# Fitting a nanobody to an XRE family transcriptional regulator

The surface this nanobody covers on its target, an XRE family transcriptional regulator, is mostly helical, with a few loops. It mixes small alanines and larger hydrophobic side chains with polar and charged groups.

Target sequence: MDSASELRERVKTMRRSAMAAALRNINLHVFKSKASAKQLSEYVADRLEVEPIEVRLWLIGEGVPESHVAGLLAVLNENSVWARHQLLPSERLAKAYEEDLYA

Starting nanobody: EVQLVESGGGLVQPGGSLRLSCAASGFTFRTYNMAWFRQAPGKEREFVAESFFNGNTVYGASVVGRFTMSRDDSKNTVYLQMNSLRAEDTAVYYCAALGNSYEGLGILYWGQGTLVTVSS

Backbone model:
């Protein structure tokens, strides 16, 4: 895998991890950390007007799609401070973080 | 055996600063998101900060701009720098290691906690 492919995979991993963190944050504030992954997917799906399967696919794929980032941010920012780049880090941001982490 | 050991708690005056540490062992630290939570007496546990394994950090609304979380993968340690402390920051602070997959959305490991008291 070449350097460009490695960076794209890292960005996907970052976005997937951000989606998991978003669901944990929602679990804490809405469900007192008691909801199952299924319940969290259903709650987010209802709030964003998508099917629960789509939310599950975001968690194992590439995170929240750009079309839904604003909706997810609105839910998160009821109790936290999230910015778009924290859900959808760019390749430039991923590269910068890697250089700082492993330098 | 997995261990998360918090340290650095104590008594501090309002407006002061304190730095918490959490030393981790027994798992592959650099692949986990790490977080700080806190719980004040009689209140629900509150999210403070989460450091992604990639260096990205998210903060709770009550601490943004005052607290900074960082990680040092070479020492398997995360830190919480707390500035401009207020009485409402008084709590037991917990370190946590977090899952990042569909099946592992829960908190996988908790530390024992370290008490921070902000009082004049």

All structures and effects on binding here are a prediction model's plausible guesses, not measurements. Numbering is sequential along each chain and follows no antibody scheme. Each mutant is made from, and compared with, the parent sequence, meaning the best nanobody so far.

## The binder's CDR2 and CDR3 loops

Q: How is predicted binding affected by changing asparagine 56 to isoleucine, tyrosine 59 to isoleucine and tyrosine 102 to glycine?

A: Negatively. The substitutions remove an amide and a ring from CDR2 and a ring from CDR3. Neither parent nor mutant can be placed reliably on the target, so contacts offer no explanation.

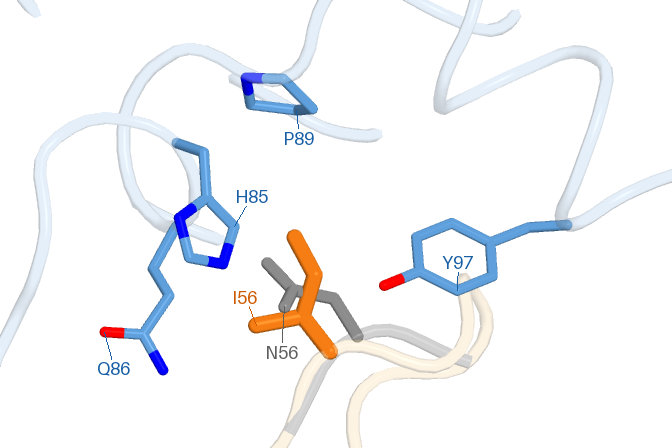
Asparagine 56 to isoleucine, with the old side chain gray, the new one orange, and target His85, Gln86, Pro89 and Tyr97 blue. In every panel, a dashed line is a polar contact in that particular model; the text follows the consensus of the predictions, so the two can differ.

Q: Would the glutamate 50 to tyrosine mutant be predicted to bind less well than the parent sequence?

A: Yes, weaker binding is predicted. CDR2 trades a negative charge for a bulky ring. Either change could matter, but the binder's position remains uncertain.

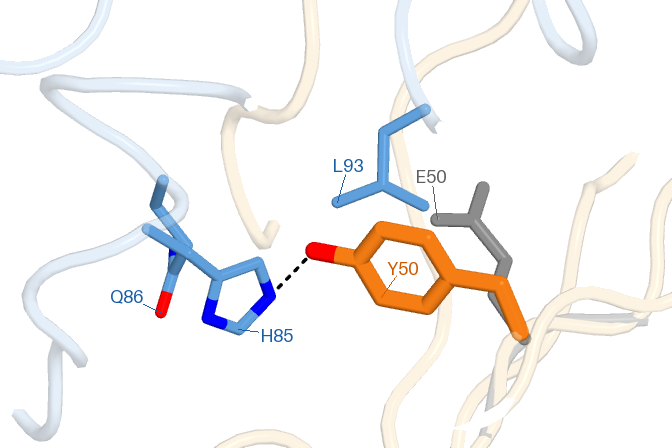
Glutamate 50 to tyrosine, with the old binder laid onto the new pose near target His85, Gln86 and Leu93.

Q: Might you tell me whether tyrosine 59 to threonine is expected to make this a weaker binder?

A: Yes, a weaker binder is predicted, again without a trustworthy pose. Both mutants with a β-branched residue here fare worse, which may indicate a preference for tyrosine. The starting sequence remains the parent.

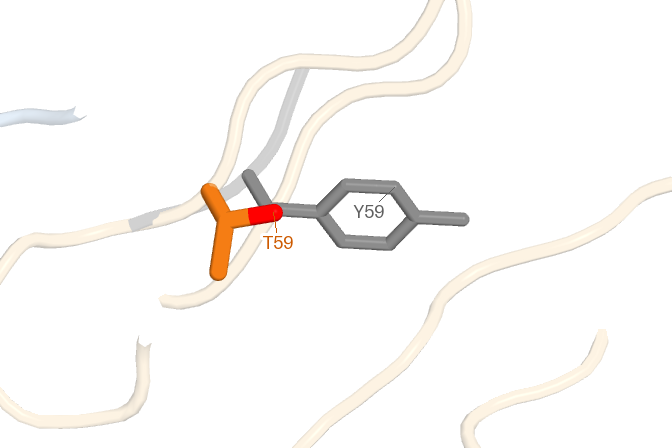
Tyrosine 59 to threonine, with no target residue close enough to draw.

Q: How is modelled binding affected by asparagine 54 to tyrosine, glycine 104 to isoleucine and leucine 105 to arginine?

A: Very positively, and a credible pose emerges. In CDR2, Tyr54 lies against target Met14, Pro89, Leu93 and Tyr97 and hydrogen-bonds to the Met14 backbone. In CDR3, Ile104 meets target Ala20 and Leu59, while Arg105 only grazes target Ser33. Covering hydrophobic surface plausibly helps, though this mutant cannot apportion the credit. It becomes the parent sequence.

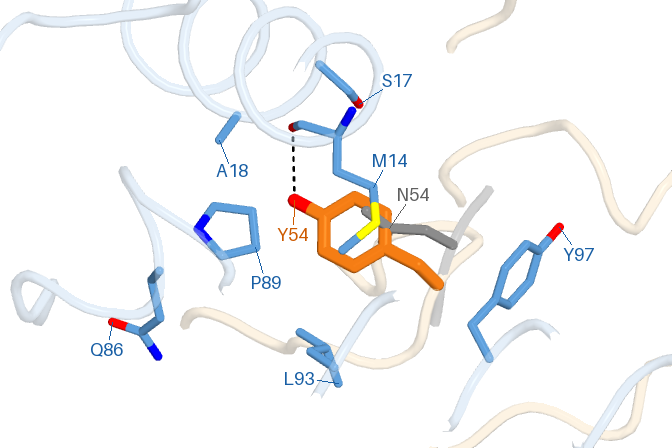
Asparagine 54 to tyrosine, among target Met14, Pro89, Leu93 and Tyr97.

## Around target Met14 and Tyr97

Q: Would reverting tyrosine 54 to asparagine be expected to weaken binding?

A: Yes, much weaker binding is expected. Asn54 still touches target Tyr97 but gives up Met14, Pro89 and Leu93, and binder Asn56 loses its hydrogen bond to the target's His85 backbone. This isolates Tyr54 as a major contributor to the preceding gain.

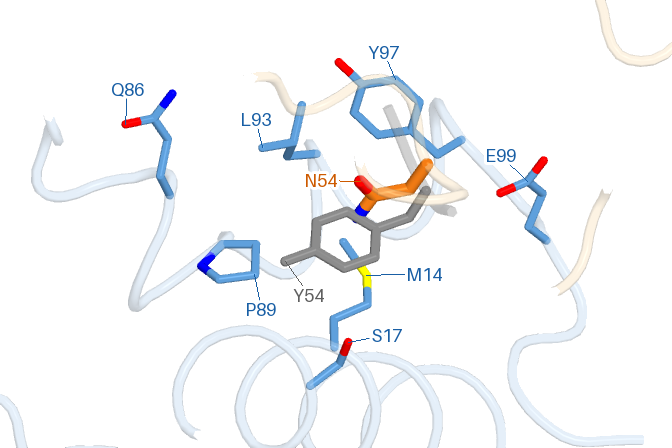
Tyrosine 54 to asparagine, beside target Met14, Pro89, Leu93 and Tyr97.

Q: Could you tell me whether tyrosine 54 to serine weakens the modelled binding?

A: Yes, greatly, in the prediction. Ser54 touches only target Met14, without the hydrogen bond, and a new contact between binder Phe53 and target Ser17 does not compensate. A hydroxyl on so short a side chain apparently cannot stand in for tyrosine.

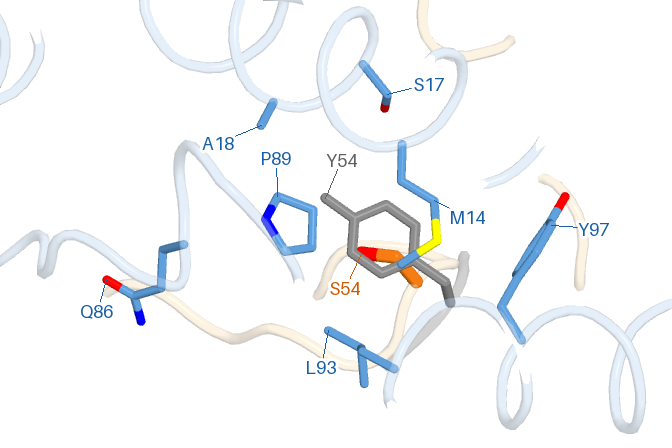
Tyrosine 54 to serine, near target Met14, Ser17 and Tyr97.

Q: What happens to predicted binding with asparagine 33 to histidine, phenylalanine 53 to leucine and isoleucine 104 to serine?

A: It declines. In CDR1, His33 rests against target Ser17 where asparagine made a hydrogen bond. Leu53 only skims the surface where phenylalanine pressed on target Met14 and Tyr97, and Ser104 lets go of target Ala20 and Leu59. Contacts also shift elsewhere, and no single substitution can be blamed.

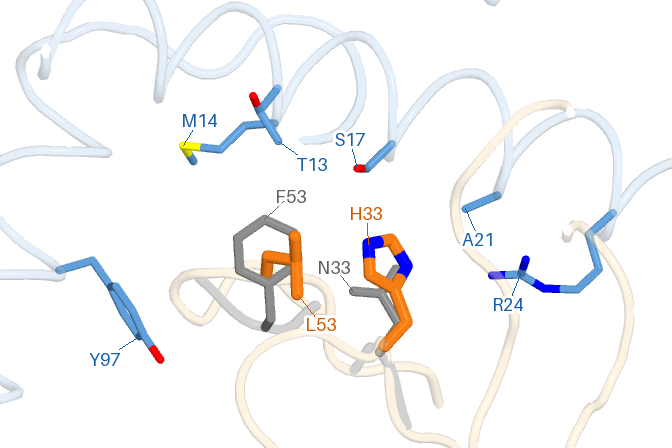
Phenylalanine 53 to leucine and asparagine 33 to histidine, with target Met14, Ser17 and Tyr97.

Q: Would weaker binding be expected from tyrosine 54 to histidine?

A: Yes, weaker binding is predicted, though less severely than with asparagine or serine. His54 keeps target Met14 and Tyr97 but loses Pro89, Leu93 and the hydrogen bond. Its smaller ring seems to do part of tyrosine's job.

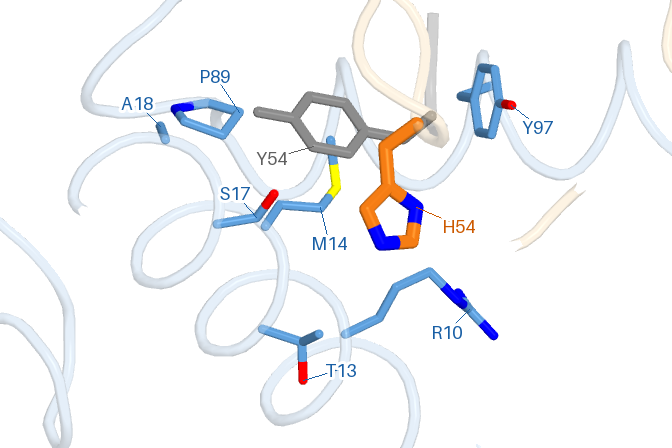
Tyrosine 54 to histidine, near target Met14, Pro89 and Tyr97.

Q: Might phenylalanine 53 to tyrosine be predicted to make this a weaker binder?

A: It is predicted to be not weaker but stronger, in fact. The ring stays against target Tyr97 but leaves Met14, while binder Tyr102 reaches target Ser17. The added hydroxyl shows no hydrogen bond to the target, so the contacts do not readily explain the gain. Tyr53 joins the parent sequence.

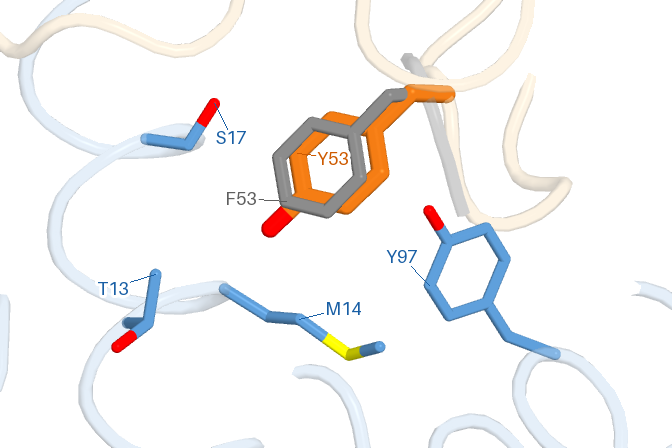
Phenylalanine 53 to tyrosine, with target Thr13, Met14, Ser17 and Tyr97.

## Across the target's face, from Arg24 to Gln86

Q: How is computed binding affected by asparagine 56 to glycine, leucine 98 to isoleucine and asparagine 100 to proline?

A: It isn't, really, and the parent stays. Gly56 gives up asparagine's contacts with target His85 and Gln86. In CDR3, residue 98 still touches target Arg24, and residue 100 still has no lasting partner. Binder Tyr54 loses its hydrogen bond, while binder Arg30 gains a salt bridge to target Asp100. Gains and losses may cancel.

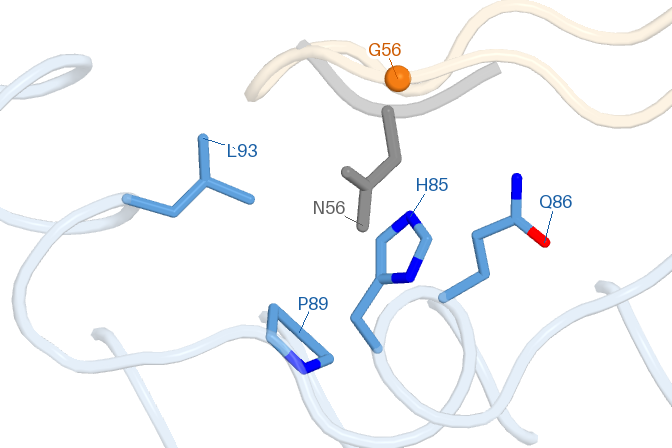
Asparagine 56 to glycine, beside target His85, Gln86, Pro89 and Leu93.

Q: Would the glutamate 103 to serine mutant be predicted to bind less well?

A: No, comparable binding is expected, and the parent is kept. Glu103 in CDR3 hydrogen-bonds through its backbone to target Arg24, whereas Ser103 merely brushes Ala20 and Arg24. Polar contacts gained by binder Arg30 and Asn33 may compensate, and the charge at 103 appears dispensable.

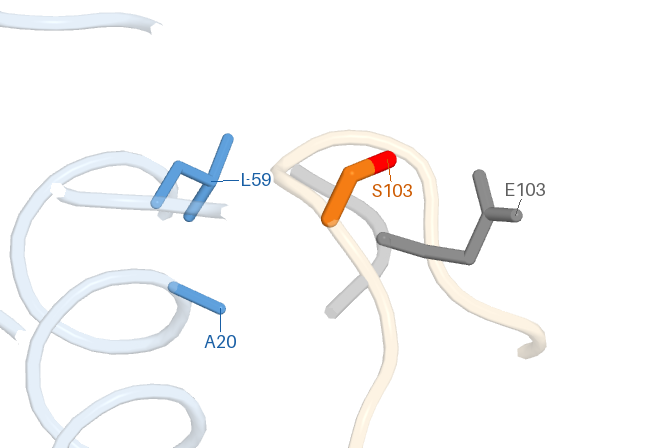
Glutamate 103 to serine, near target Ala20 and Leu59.

Q: Can you tell me whether phenylalanine 52 to tryptophan is expected to give a weaker binder?

A: Yes, a far weaker one is predicted. Phe52 in CDR2 nestles against target Ala18, Ala21 and Trp82; tryptophan exchanges Ala18 for Gln86. Alanines let a ring lie close to a helix, and the larger indole probably fits that space poorly.

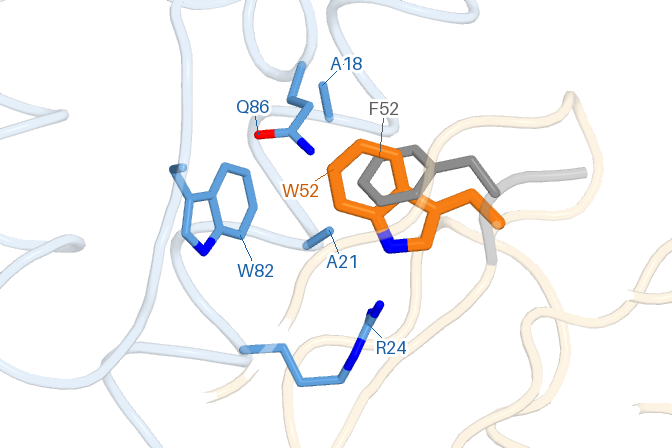
Phenylalanine 52 to tryptophan, among target Ala18, Ala21, Trp82 and Gln86.

Q: With Tyr53 now in the parent sequence, how is predicted binding affected by tyrosine 54 to asparagine?

A: Very negatively. Without the ring that spans target Met14, Pro89, Leu93 and Tyr97, the binder can no longer be placed reliably. The neighbouring tyrosine evidently cannot take over.

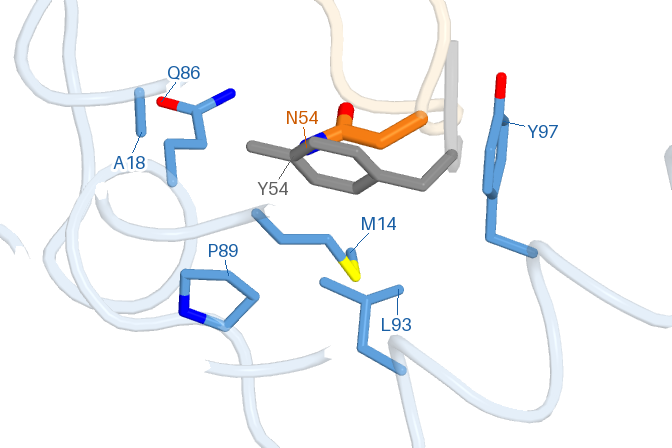
Tyrosine 54 to asparagine, with target Met14, Ala18, Pro89 and Tyr97.

Q: Would poorer binding be expected from leucine 98 to isoleucine alone?

A: No; better binding is predicted. Both isomers lean on target Arg24, so that contact does not explain it. Binder Asn33 gains a hydrogen bond to target Ser17 as binder Tyr102 leaves it, suggesting that β-branching subtly resettles the loops. The substitutions at 56 and 100 may have masked this benefit earlier. Ile98 is carried forward.

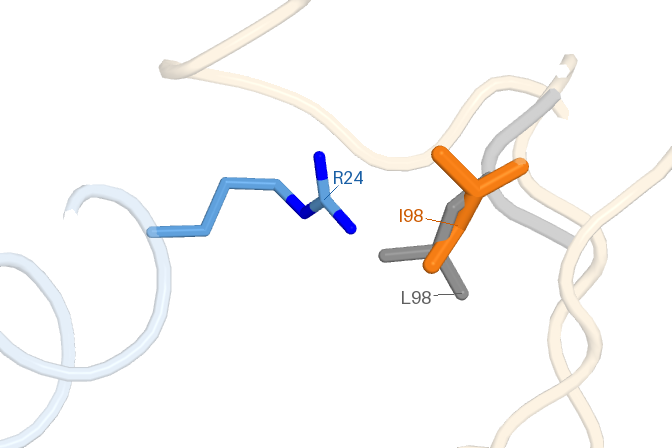
Leucine 98 to isoleucine, beside target Arg24.

Q: Might you tell me whether tyrosine 54 to aspartate is predicted to weaken the binder?

A: Yes, it is modelled as much weaker, with no dependable pose. A short, charged side chain is presumably ill suited to the hydrophobic patch around target Met14, and a carboxylate cannot donate a hydrogen bond as tyrosine can.

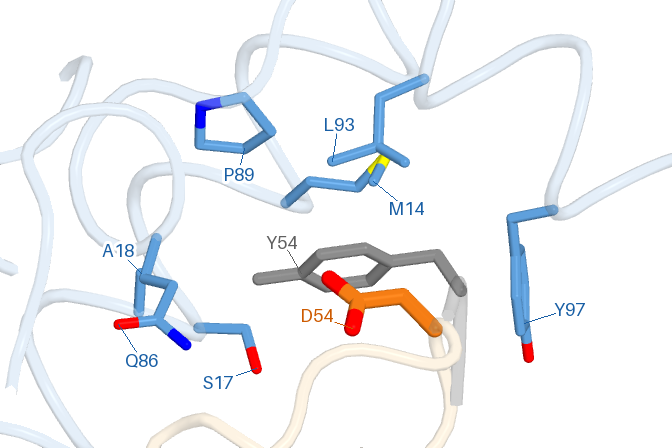
Tyrosine 54 to aspartate, among target Met14, Pro89, Leu93 and Tyr97.

Q: How does phenylalanine 52 to leucine affect expected binding?

A: Very negatively. Leu52 loses target Ala18 and Trp82 and scarcely reaches Ala21 and Gln86. Binder Arg30 and Asn33 also lose contacts, although others form elsewhere. With tryptophan disfavored too, the site seems to suit a flat ring of phenylalanine's size.

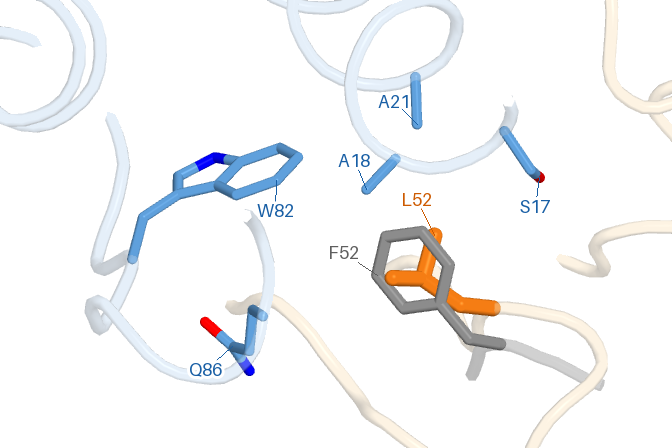
Phenylalanine 52 to leucine, near target Ala18, Ala21, Trp82 and Gln86.

## Around target Leu59 and Trp82

Q: Would weaker binding be expected from asparagine 33 to leucine, tyrosine 53 to phenylalanine and isoleucine 104 to leucine?

A: Yes, far weaker binding is predicted. Leu33 cannot keep asparagine's hydrogen bond to target Ser17, and Phe53 trades packing on target Tyr97 for a backbone hydrogen bond. Leu104 keeps target Leu23 and Ala37, loses Leu59, and adds Ala20, Leu40 and a backbone bond to Asn27. Binder Arg30 and Glu44 lose contacts. New contacts thus need not mean improvement, though the cause here is not isolated.

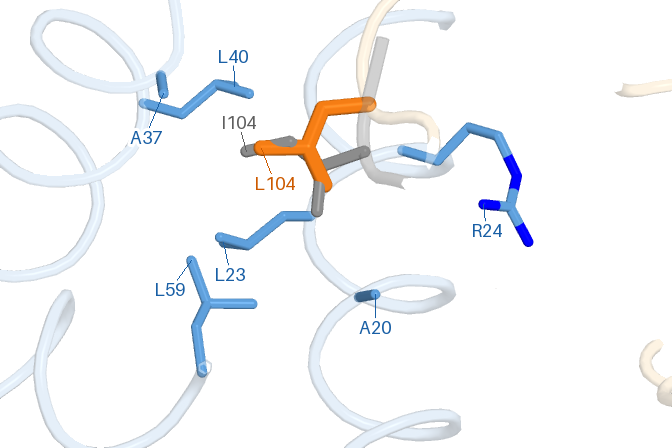
Isoleucine 104 to leucine, among target Ala20, Leu23, Ala37, Leu40 and Leu59.

Q: Could you say whether valine 58 to histidine, isoleucine 98 to tyrosine and arginine 105 to aspartate are expected to make a weaker binder?

A: Yes, a much weaker one is predicted. His58 in CDR2 adds a hydrogen bond to target Trp82 but loses valine's contact with Gln86. Tyr98 still meets target Arg24, and Asp105 drops arginine's faint touch on target Asn27 and Ala35. Added bulk or reversed charge may be responsible, but these modest contact changes do not explain so large a loss.

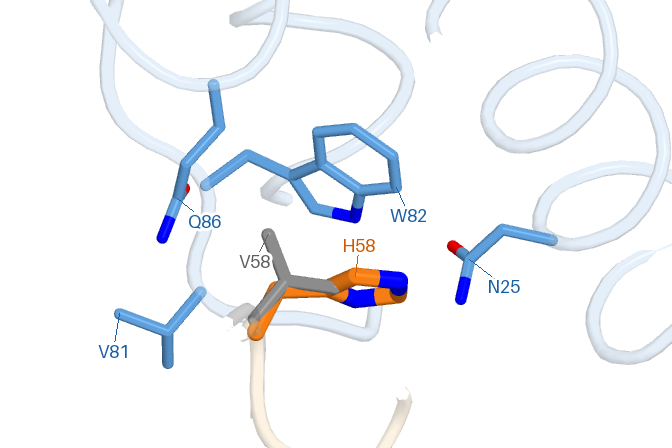
Valine 58 to histidine, with target Asn25, Val81, Trp82 and Gln86.

Q: How is predicted binding affected by tyrosine 102 to proline?

A: It isn't, really. This CDR3 residue moves from target Arg16 to Leu59, apparently an even trade that makes the aromatic ring optional. The parent sequence is retained.

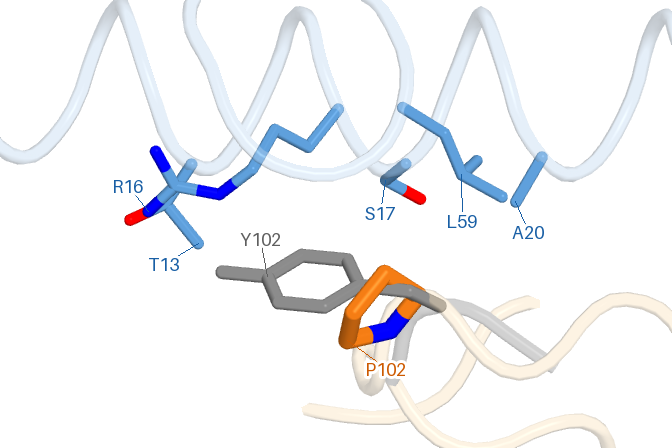
Tyrosine 102 to proline, near target Arg16, Ala20 and Leu59.

## The whole interface

The best design is the mutant that introduces Ile98 alone, which also inherits Tyr53, Tyr54, Ile104 and Arg105. It has a confidently modelled interface and is predicted to bind far better than the start.

Its sequence: EVQLVESGGGLVQPGGSLRLSCAASGFTFRTYNMAWFRQAPGKEREFVAESFYYGNTVYGASVVGRFTMSRDDSKNTVYLQMNSLRAEDTAVYYCAAIGNSYEIRGILYWGQGTLVTVSS

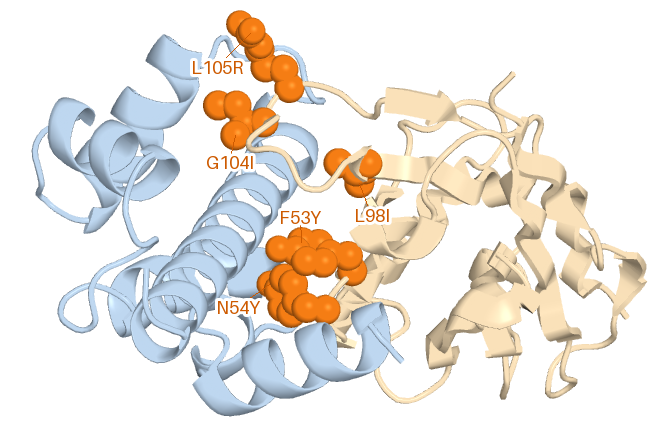
The final complex, with the target pale blue, the binder pale orange and side chains that differ from the start as orange spheres.

The predictions favor an aromatic core in CDR2. The best-supported choices are tyrosine at 54, covering target Met14, Pro89, Leu93 and Tyr97, and phenylalanine at 52, against target Ala18, Ala21 and Trp82. Tyrosine is preferred to phenylalanine at 53, and isoleucine to leucine at 98.

They also favor keeping Glu50, which forms a salt bridge with target Arg24 in the final model, and Tyr59, although its backbone pairing with target Val81 does not explain the side-chain preference. Asn33 bonding to target Ser17, Val58 against target Trp82, and Ile104 against target Leu23, Ala37 and Leu59 all look suitable, but are changed only alongside other residues. Binder positions 102 and 103 appear more tolerant.

By these predictions, the things to avoid are smaller or charged residues at 54, tryptophan or leucine at 52, and trading the acid at 50 for a bulky ring.